Side-chain swaps in a nanobody against a PepSY-like protein

The target is the beta-lactamase-inhibitor-like PepSY-like domain-containing protein of Flavobacterium aquatile.

Target sequence: MKRIYKIIVVLLLVVNNLNSQNKNSFSKEEKLHFEPQINLLLDAFKTKKVAKLNKTLAIGYTIKGLPKGIEALALPQIIQQMPSFNKYEVKSLKFEKENYRIFLVFILKEQKINSDLLIDRQGKIKELNLLENLKMDVK

Starting nanobody, numbered sequentially: QVQLQESGGGLVQPGGSLRLSCAASGTVSSNDIMGWYRQAPGKERELVASILTRRISVYAESVEGRFTISRDNVKNTLYLQMNSLKPEDTAMYYCRDDDSGSWGQGTQVTVSS

In silico complex, binder last:
């Protein structure tokens, strides 16, 4: 609890300077705030299990593009069918009212997928965009 | 406007197989999320299977391993292959295009001796 308010103060200062901006690099404090949630996603991709990831999901979270109400059924099956991405690259951070949207790329060798997360002030993921760049027509 | 027409339902013995078809017409894309739902008498409509992308499909726990959803993009037709059918699979089966919100009329599947 004592470190939570320190992170919130740092984020407020950073958000005031970063609103609607794209950045090529991010401070250690910025990465530290969001890196735990991203690493839980990487763990899910690696292990094909969502138990740890579930702890950082907000109540009523959504998966972009998915019909509402099936997230708990769908998320484990989505993770099982996705590549085992093991690296990521943060592209930008955007402040959306009381939430933070993180645009990133998940990477496995030469495979790359653009993704974004909406994270609330408590560090819970409110929205996952895992599917948008996997909707494909015939190659 | 998307229009959906189901077919392939019928009466089958336990352990049997059926293949449902859903012909889609109108403004339908191969990228649409499409799925099969079912409704048994006295129950609410529930998801059976859905194609989320060309490579990702999801299934209700009760049908995983027995049912297979697939799509033929040339014919704009969604399929549900149902194997090892059980009496509890008895329901009206509906096709849906989630992107348009359109439903088909349904096709009855009855699993009985």

All structures and binding changes described here are computational predictions, not experimental observations.

Mutant 1. Our calculations indicate that the binder with histidine in place of Ser57 and arginine in place of Tyr59 forms the complex about as readily as the starting design. Before and after, these CDR2 positions make backbone hydrogen bonds to target Gln81 and Gln77, respectively. Such bonds need no particular side chain, which may explain the tolerance. The starting design remains the baseline.

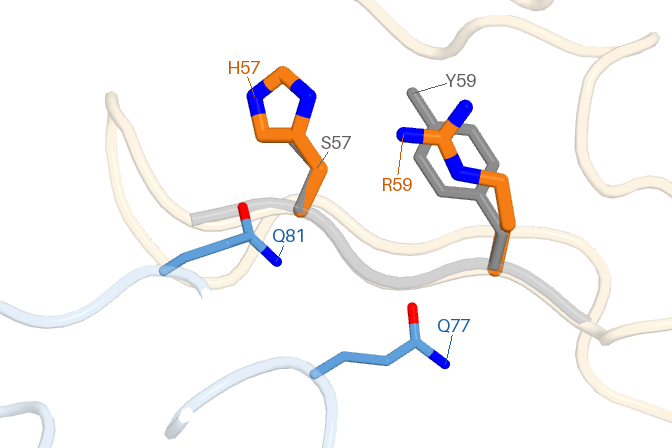
Histidine in place of Ser57 and arginine in place of Tyr59, with old side chains gray, new ones orange, and target Gln77 and Gln81 blue. These views use one predicted model apiece and draw its polar contacts as dashes; the description keeps to bonds found in a majority of the models.

Mutant 2. The thing to know about phenylalanine in place of Ile33 is that it is predicted to weaken the interaction. The CDR1 isoleucine rests against target Lys135, whereas the mutant cannot be placed reliably on the target. A rigid aromatic ring may be too bulky here. The swap is dropped.

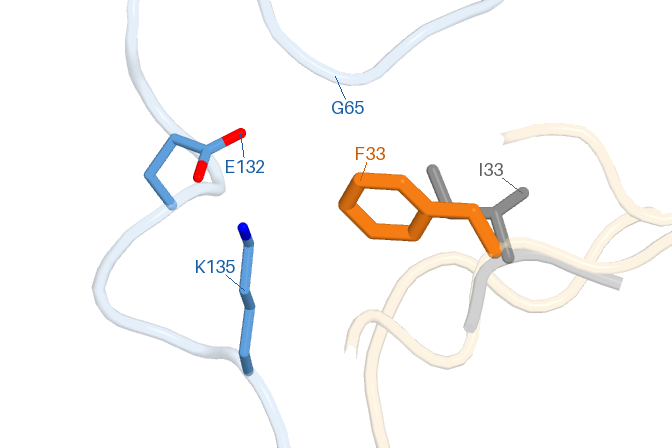
Phenylalanine in place of Ile33, with target Gly65, Glu132 and Lys135.

Mutant 3. A change is made to the binder: proline in place of Arg55. The predicted outcome for binding is a large improvement. Both residues only graze target Gln81, but contacts shift elsewhere: binder Ile33 gains target Gly65 and Pro67, binder Val58 gains target Leu73, and binder Leu52 loses target Leu131. Proline restricts the backbone, so it may hold CDR2 in a shape that seats the binder better. This mutant becomes the baseline.

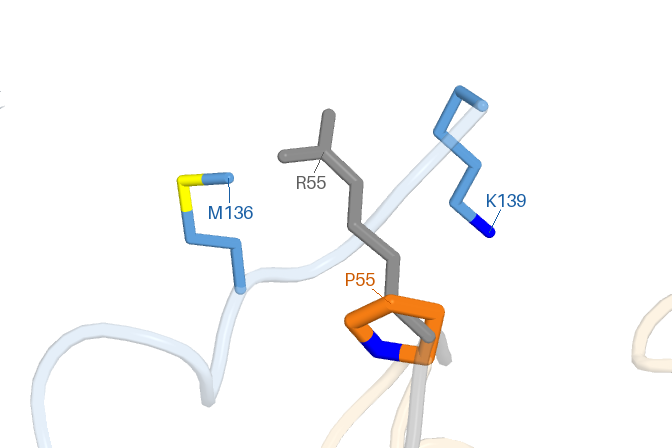
Proline in place of Arg55, with target Met136 and Lys139.

Mutant 4. Our calculations indicate that asparagine in place of Asp98, in CDR3, disfavors complex formation. The amide keeps the contact with target Pro67 and adds a hydrogen bond to the backbone of target Gly65. Binder Leu52 regains target Leu131, but binder Thr53 loses target Leu134 and Lys135. The new bond apparently does not repay the lost packing or the lost charge. Asp98 stays.

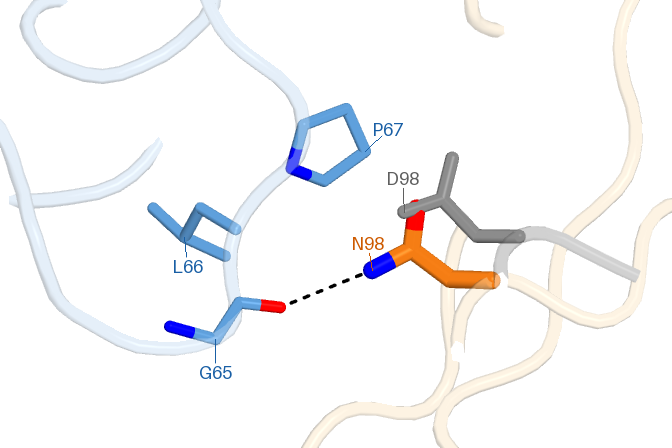
Asparagine in place of Asp98, with target Gly65, Leu66 and Pro67.

Mutant 5. The thing to know about leucine in place of Thr53, tyrosine in place of Ser57 and leucine in place of Asp98 is that together they greatly weaken the predicted interaction. In the baseline, Thr53 lies against target Leu131, Leu134 and Lys135, Ser57 makes its backbone bond to target Gln81, and Asp98 meets target Pro67. The mutant has no dependable binding geometry. Crowding is plausible, but no swap can be singled out, and none is kept.

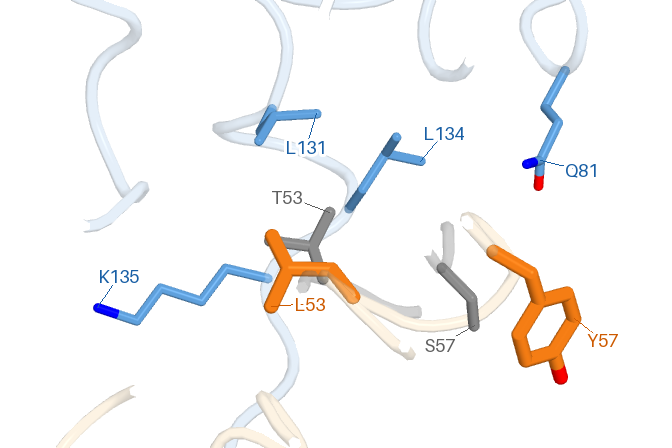
Leucine in place of Thr53 and tyrosine in place of Ser57, with target Gln81, Leu131, Leu134 and Lys135.

Mutant 6. The binder receives threonine in place of Asn31, tyrosine in place of Ile56 and glutamate in place of Asp98. The computed outcome for binding is a steep decline. In the baseline, Asn31 hydrogen-bonds to target Asp137, Ile56 touches target Gln81 and Leu134, and Asp98 sits against target Pro67. The mutant's placement is too uncertain for contacts to explain the result. The baseline stands.

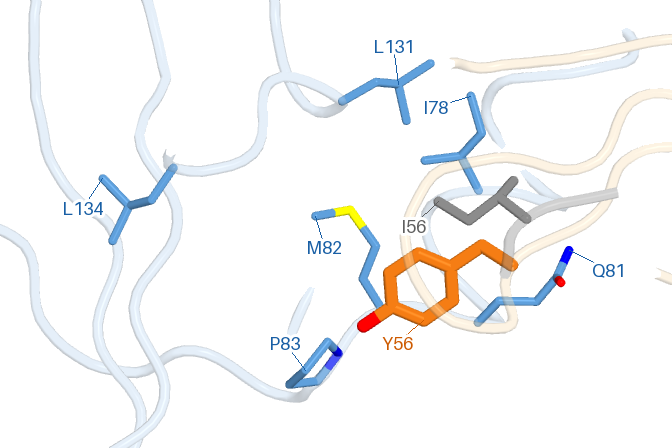
Tyrosine in place of Ile56, with target Ile78, Gln81, Met82, Leu131 and Leu134.

Mutant 7. Our calculations indicate that serine in place of Ile33, asparagine in place of Val58 and leucine in place of Asp98 strongly disfavor complex formation. Baseline Ile33 covers target Gly65 and Pro67, Asp98 also meets that proline, and Val58 lies on the target helix at Leu73, Ala74 and Gln77. No reliable complex emerges for the mutant, perhaps because polar side chains at 33 and 58 substitute poorly for hydrophobic packing. The swaps are discarded.

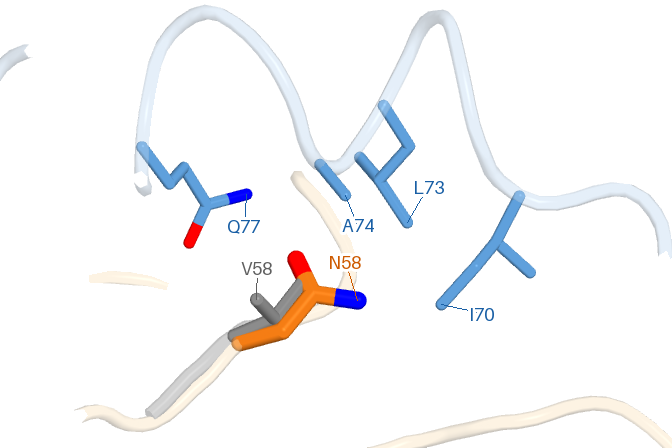
Asparagine in place of Val58, laid onto the baseline's pose, with target Ile70, Leu73, Ala74 and Gln77.

Mutant 8. The thing to know about tyrosine in place of Asn31, methionine in place of Leu52 and glutamine in place of Ser57 is that they are expected to weaken the interaction sharply. Baseline Leu52 fits against the hydrophobic target residues Leu66 and Ile78, while Asn31 and Ser57 bond to target Asp137 and Gln81. The mutant's contacts cannot be assigned with confidence, so the cause stays open. The baseline is unchanged.

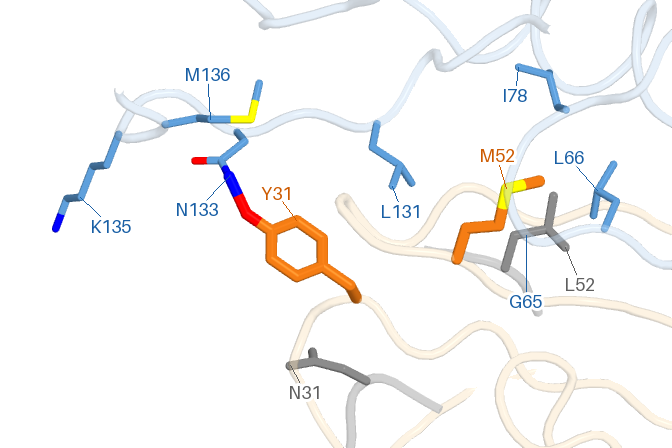
Methionine in place of Leu52 and tyrosine in place of Asn31, with target residues including Leu66, Ile78, Leu131 and Lys135.

Mutant 9. Two changes are made to the binder: alanine in place of Ser50 and glutamate in place of Asp98. The predicted outcome for binding is a decline. Glutamate still meets target Pro67, but alanine lacks the serine's glancing contact with it. Binder Ile33 also loses that proline, and binder Val58 loses target Leu73. With charge conserved, the longer acid or the missing hydroxyl may be shifting the fit. Neither swap is kept.

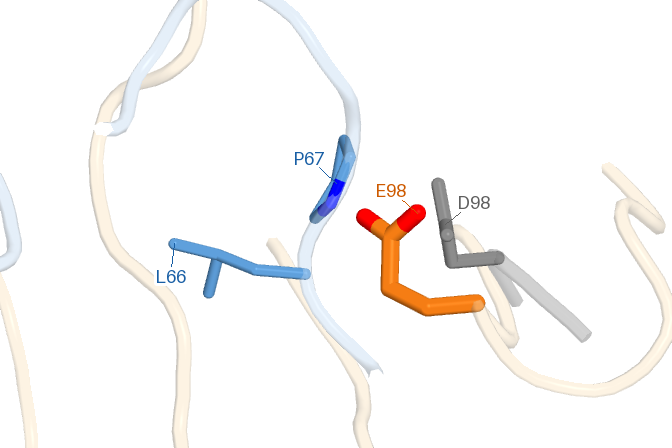
Glutamate in place of Asp98, with target Leu66 and Pro67.

Mutant 10. Our calculations indicate that aspartate in place of both Val58 and Tyr59, with valine in place of Asp98, strongly disfavors complex formation. In the baseline, Val58 and Tyr59 engage the target helix through packing and a backbone bond, and Asp98 touches target Pro67. The mutant finds no trustworthy position. Burying a carboxylate against target Leu73 and Ala74 would probably be costly, although that swap is not tested alone. The baseline holds.

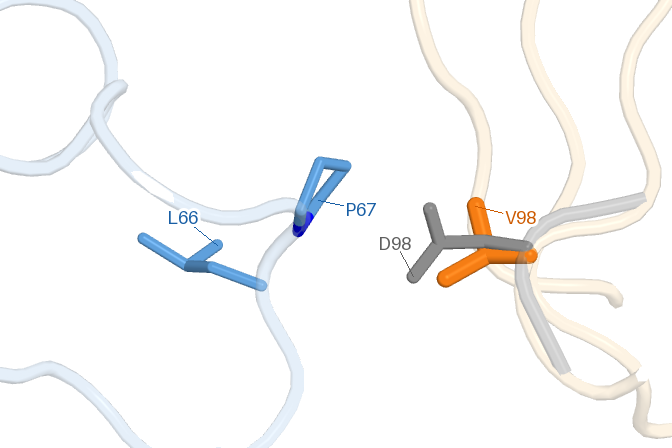
Valine in place of Asp98, laid onto the baseline's pose, with target Leu66 and Pro67.

Mutant 11. The thing to know about isoleucine in place of both Leu52 and Thr53, with glutamate in place of Asp98, is that the modelled interaction becomes much weaker. Baseline Leu52 contacts target Leu66 and Ile78, Thr53 contacts target Leu131, Leu134 and Lys135, and Asp98 contacts target Pro67. Where their replacements sit is uncertain. Altered branching at 52 or added bulk at 53 or 98 could spoil a close fit. These swaps are set aside.

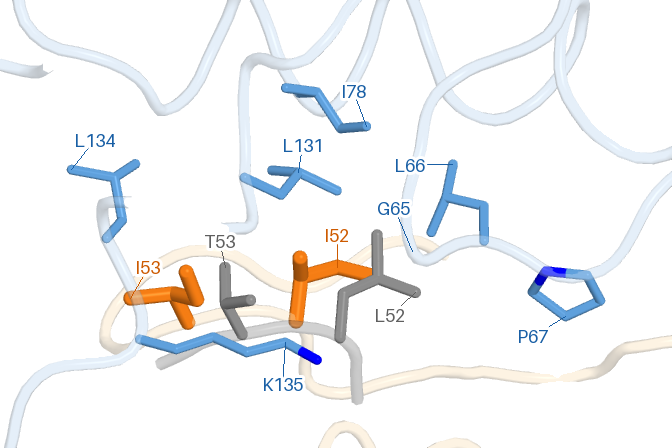
Isoleucine in place of Leu52 and Thr53, with target residues including Leu66, Ile78, Leu131 and Leu134.

Mutant 12. The binder receives lysine in place of Ser30, serine in place of Thr53 and leucine in place of Ser57. The computed outcome for binding is an improvement. Ser53 trades the threonine's packing for a hydrogen bond to the backbone of target Leu131, a residue that binder Leu52 now touches again. Leu57 keeps the backbone bond to target Gln81. Ser30 brushes target Asp137, whereas Lys30 has no steady partner. Losing a methyl group at 53 may let the hydroxyl approach the target, though the swaps are not separated. All three enter the baseline.

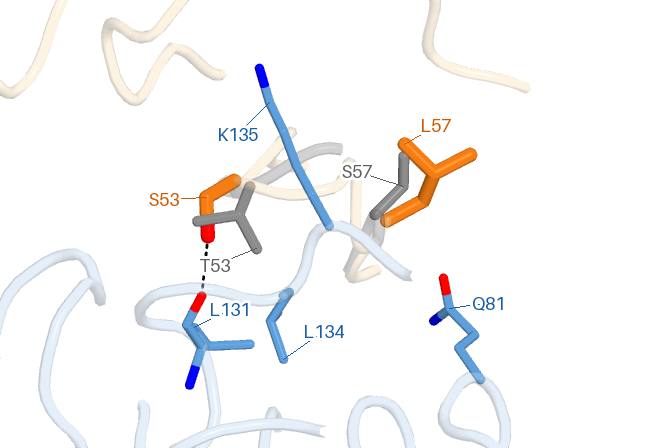
Serine in place of Thr53 and leucine in place of Ser57, with target Gln81, Leu131, Leu134 and Lys135.

Mutant 13. Our calculations indicate that phenylalanine in place of Leu57 and isoleucine in place of Val58 favor complex formation. Position 57 retains its backbone bond to target Gln81. In the current baseline Val58 reaches only target Leu73 and Ala74, while Ile58 also reaches Gln77. The slightly larger aliphatic side chain may cover the helix better, but the phenylalanine could also contribute. Both swaps are carried forward.

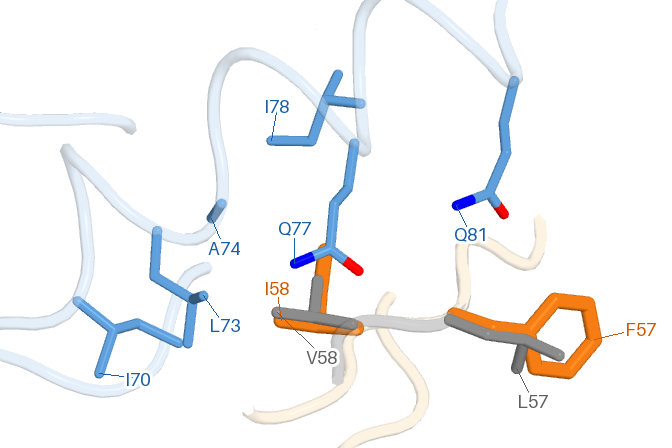
Isoleucine in place of Val58 and phenylalanine in place of Leu57, with target residues including Leu73, Ala74, Gln77 and Gln81.

Mutant 14. The thing to know about methionine in place of Ser53, histidine in place of Phe57 and asparagine in place of Tyr59 is that they greatly weaken the predicted interaction. The baseline residues hydrogen-bond to target Leu131, Gln81 and Gln77, respectively, while the mutant's arrangement is unresolved. Methionine is a reasonable suspect, since it is larger than serine and lacks the hydroxyl, and positions 57 and 59 tolerate change in mutant 1. The baseline is retained.

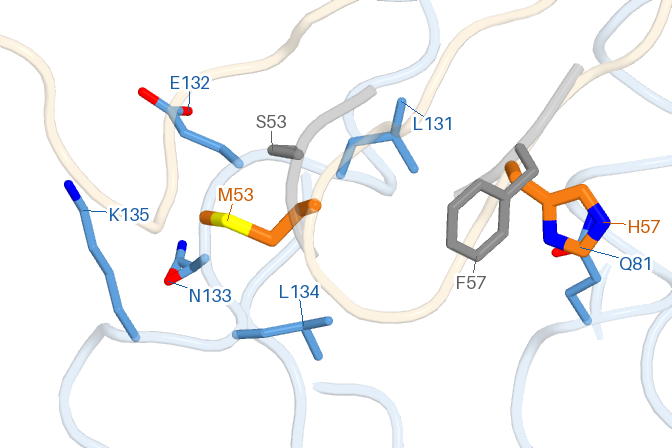
Methionine in place of Ser53 and histidine in place of Phe57, with target Gln81 and Leu131 through Lys135.

Mutant 15. Three changes are made to the binder: glycine in place of Ser50, valine in place of Ile56 and lysine in place of Phe57. The predicted outcome for binding is a large decline. Val56 keeps target Ile78 and Gln81 but no longer reaches Leu131, Gly50 gives up the faint contact with target Pro67, and Lys57 preserves the backbone bond. Binder Ile33 loses target Pro67, and binder Ile58 loses target Leu73. Looser packing across the site is a likely cause. None of the swaps is kept.

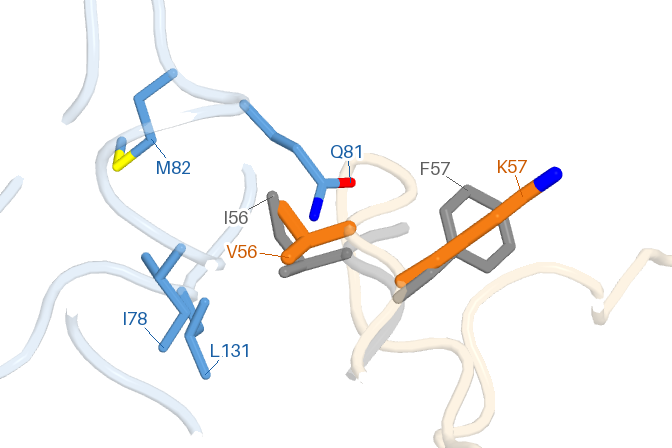
Valine in place of Ile56 and lysine in place of Phe57, with target Ile78, Gln81, Met82 and Leu131.

The best design overall is mutant 13, which has a confidently modelled interface and is predicted to bind far better than the start. It differs from the start at Lys30, Ser53, Pro55, Phe57 and Ile58.

Final sequence: QVQLQESGGGLVQPGGSLRLSCAASGTVSKNDIMGWYRQAPGKERELVASILSRPIFIYAESVEGRFTISRDNVKNTLYLQMNSLKPEDTAMYYCRDDDSGSWGQGTQVTVSS

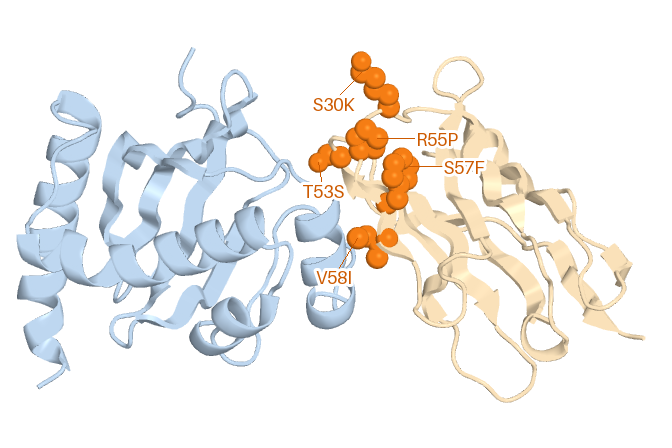
The whole final complex, with the target pale blue, the binder pale orange and the side chains that differ from the start as orange spheres.

The predictions favor a binder that meets this target's largely hydrophobic site with aliphatic CDR2 side chains: Leu52 on target Leu66, Ile78 and Leu131, Ile56 on target Ile78, Gln81 and Leu131, and Ile58 on target Leu73, Ala74 and Gln77. They favor proline at 55, the only swap shown to help alone, and probably a small hydroxyl side chain at 53. Positions 57 and 59 supply backbone hydrogen bonds that survive different side chains, with phenylalanine and tyrosine in the best design. Outside CDR2, binder Ile33 and Asp98 meet target Pro67, and the unvaried framework Leu47 meets target Ile70.

The predictions argue against phenylalanine at 33 and asparagine at 98, and no mutant that replaces Asp98 matches its baseline. Less certainly, because the evidence comes from combined swaps, they also argue against replacing Leu52 or Ser50, adding bulk at 53, resizing Ile56, or putting a polar or charged side chain at 58.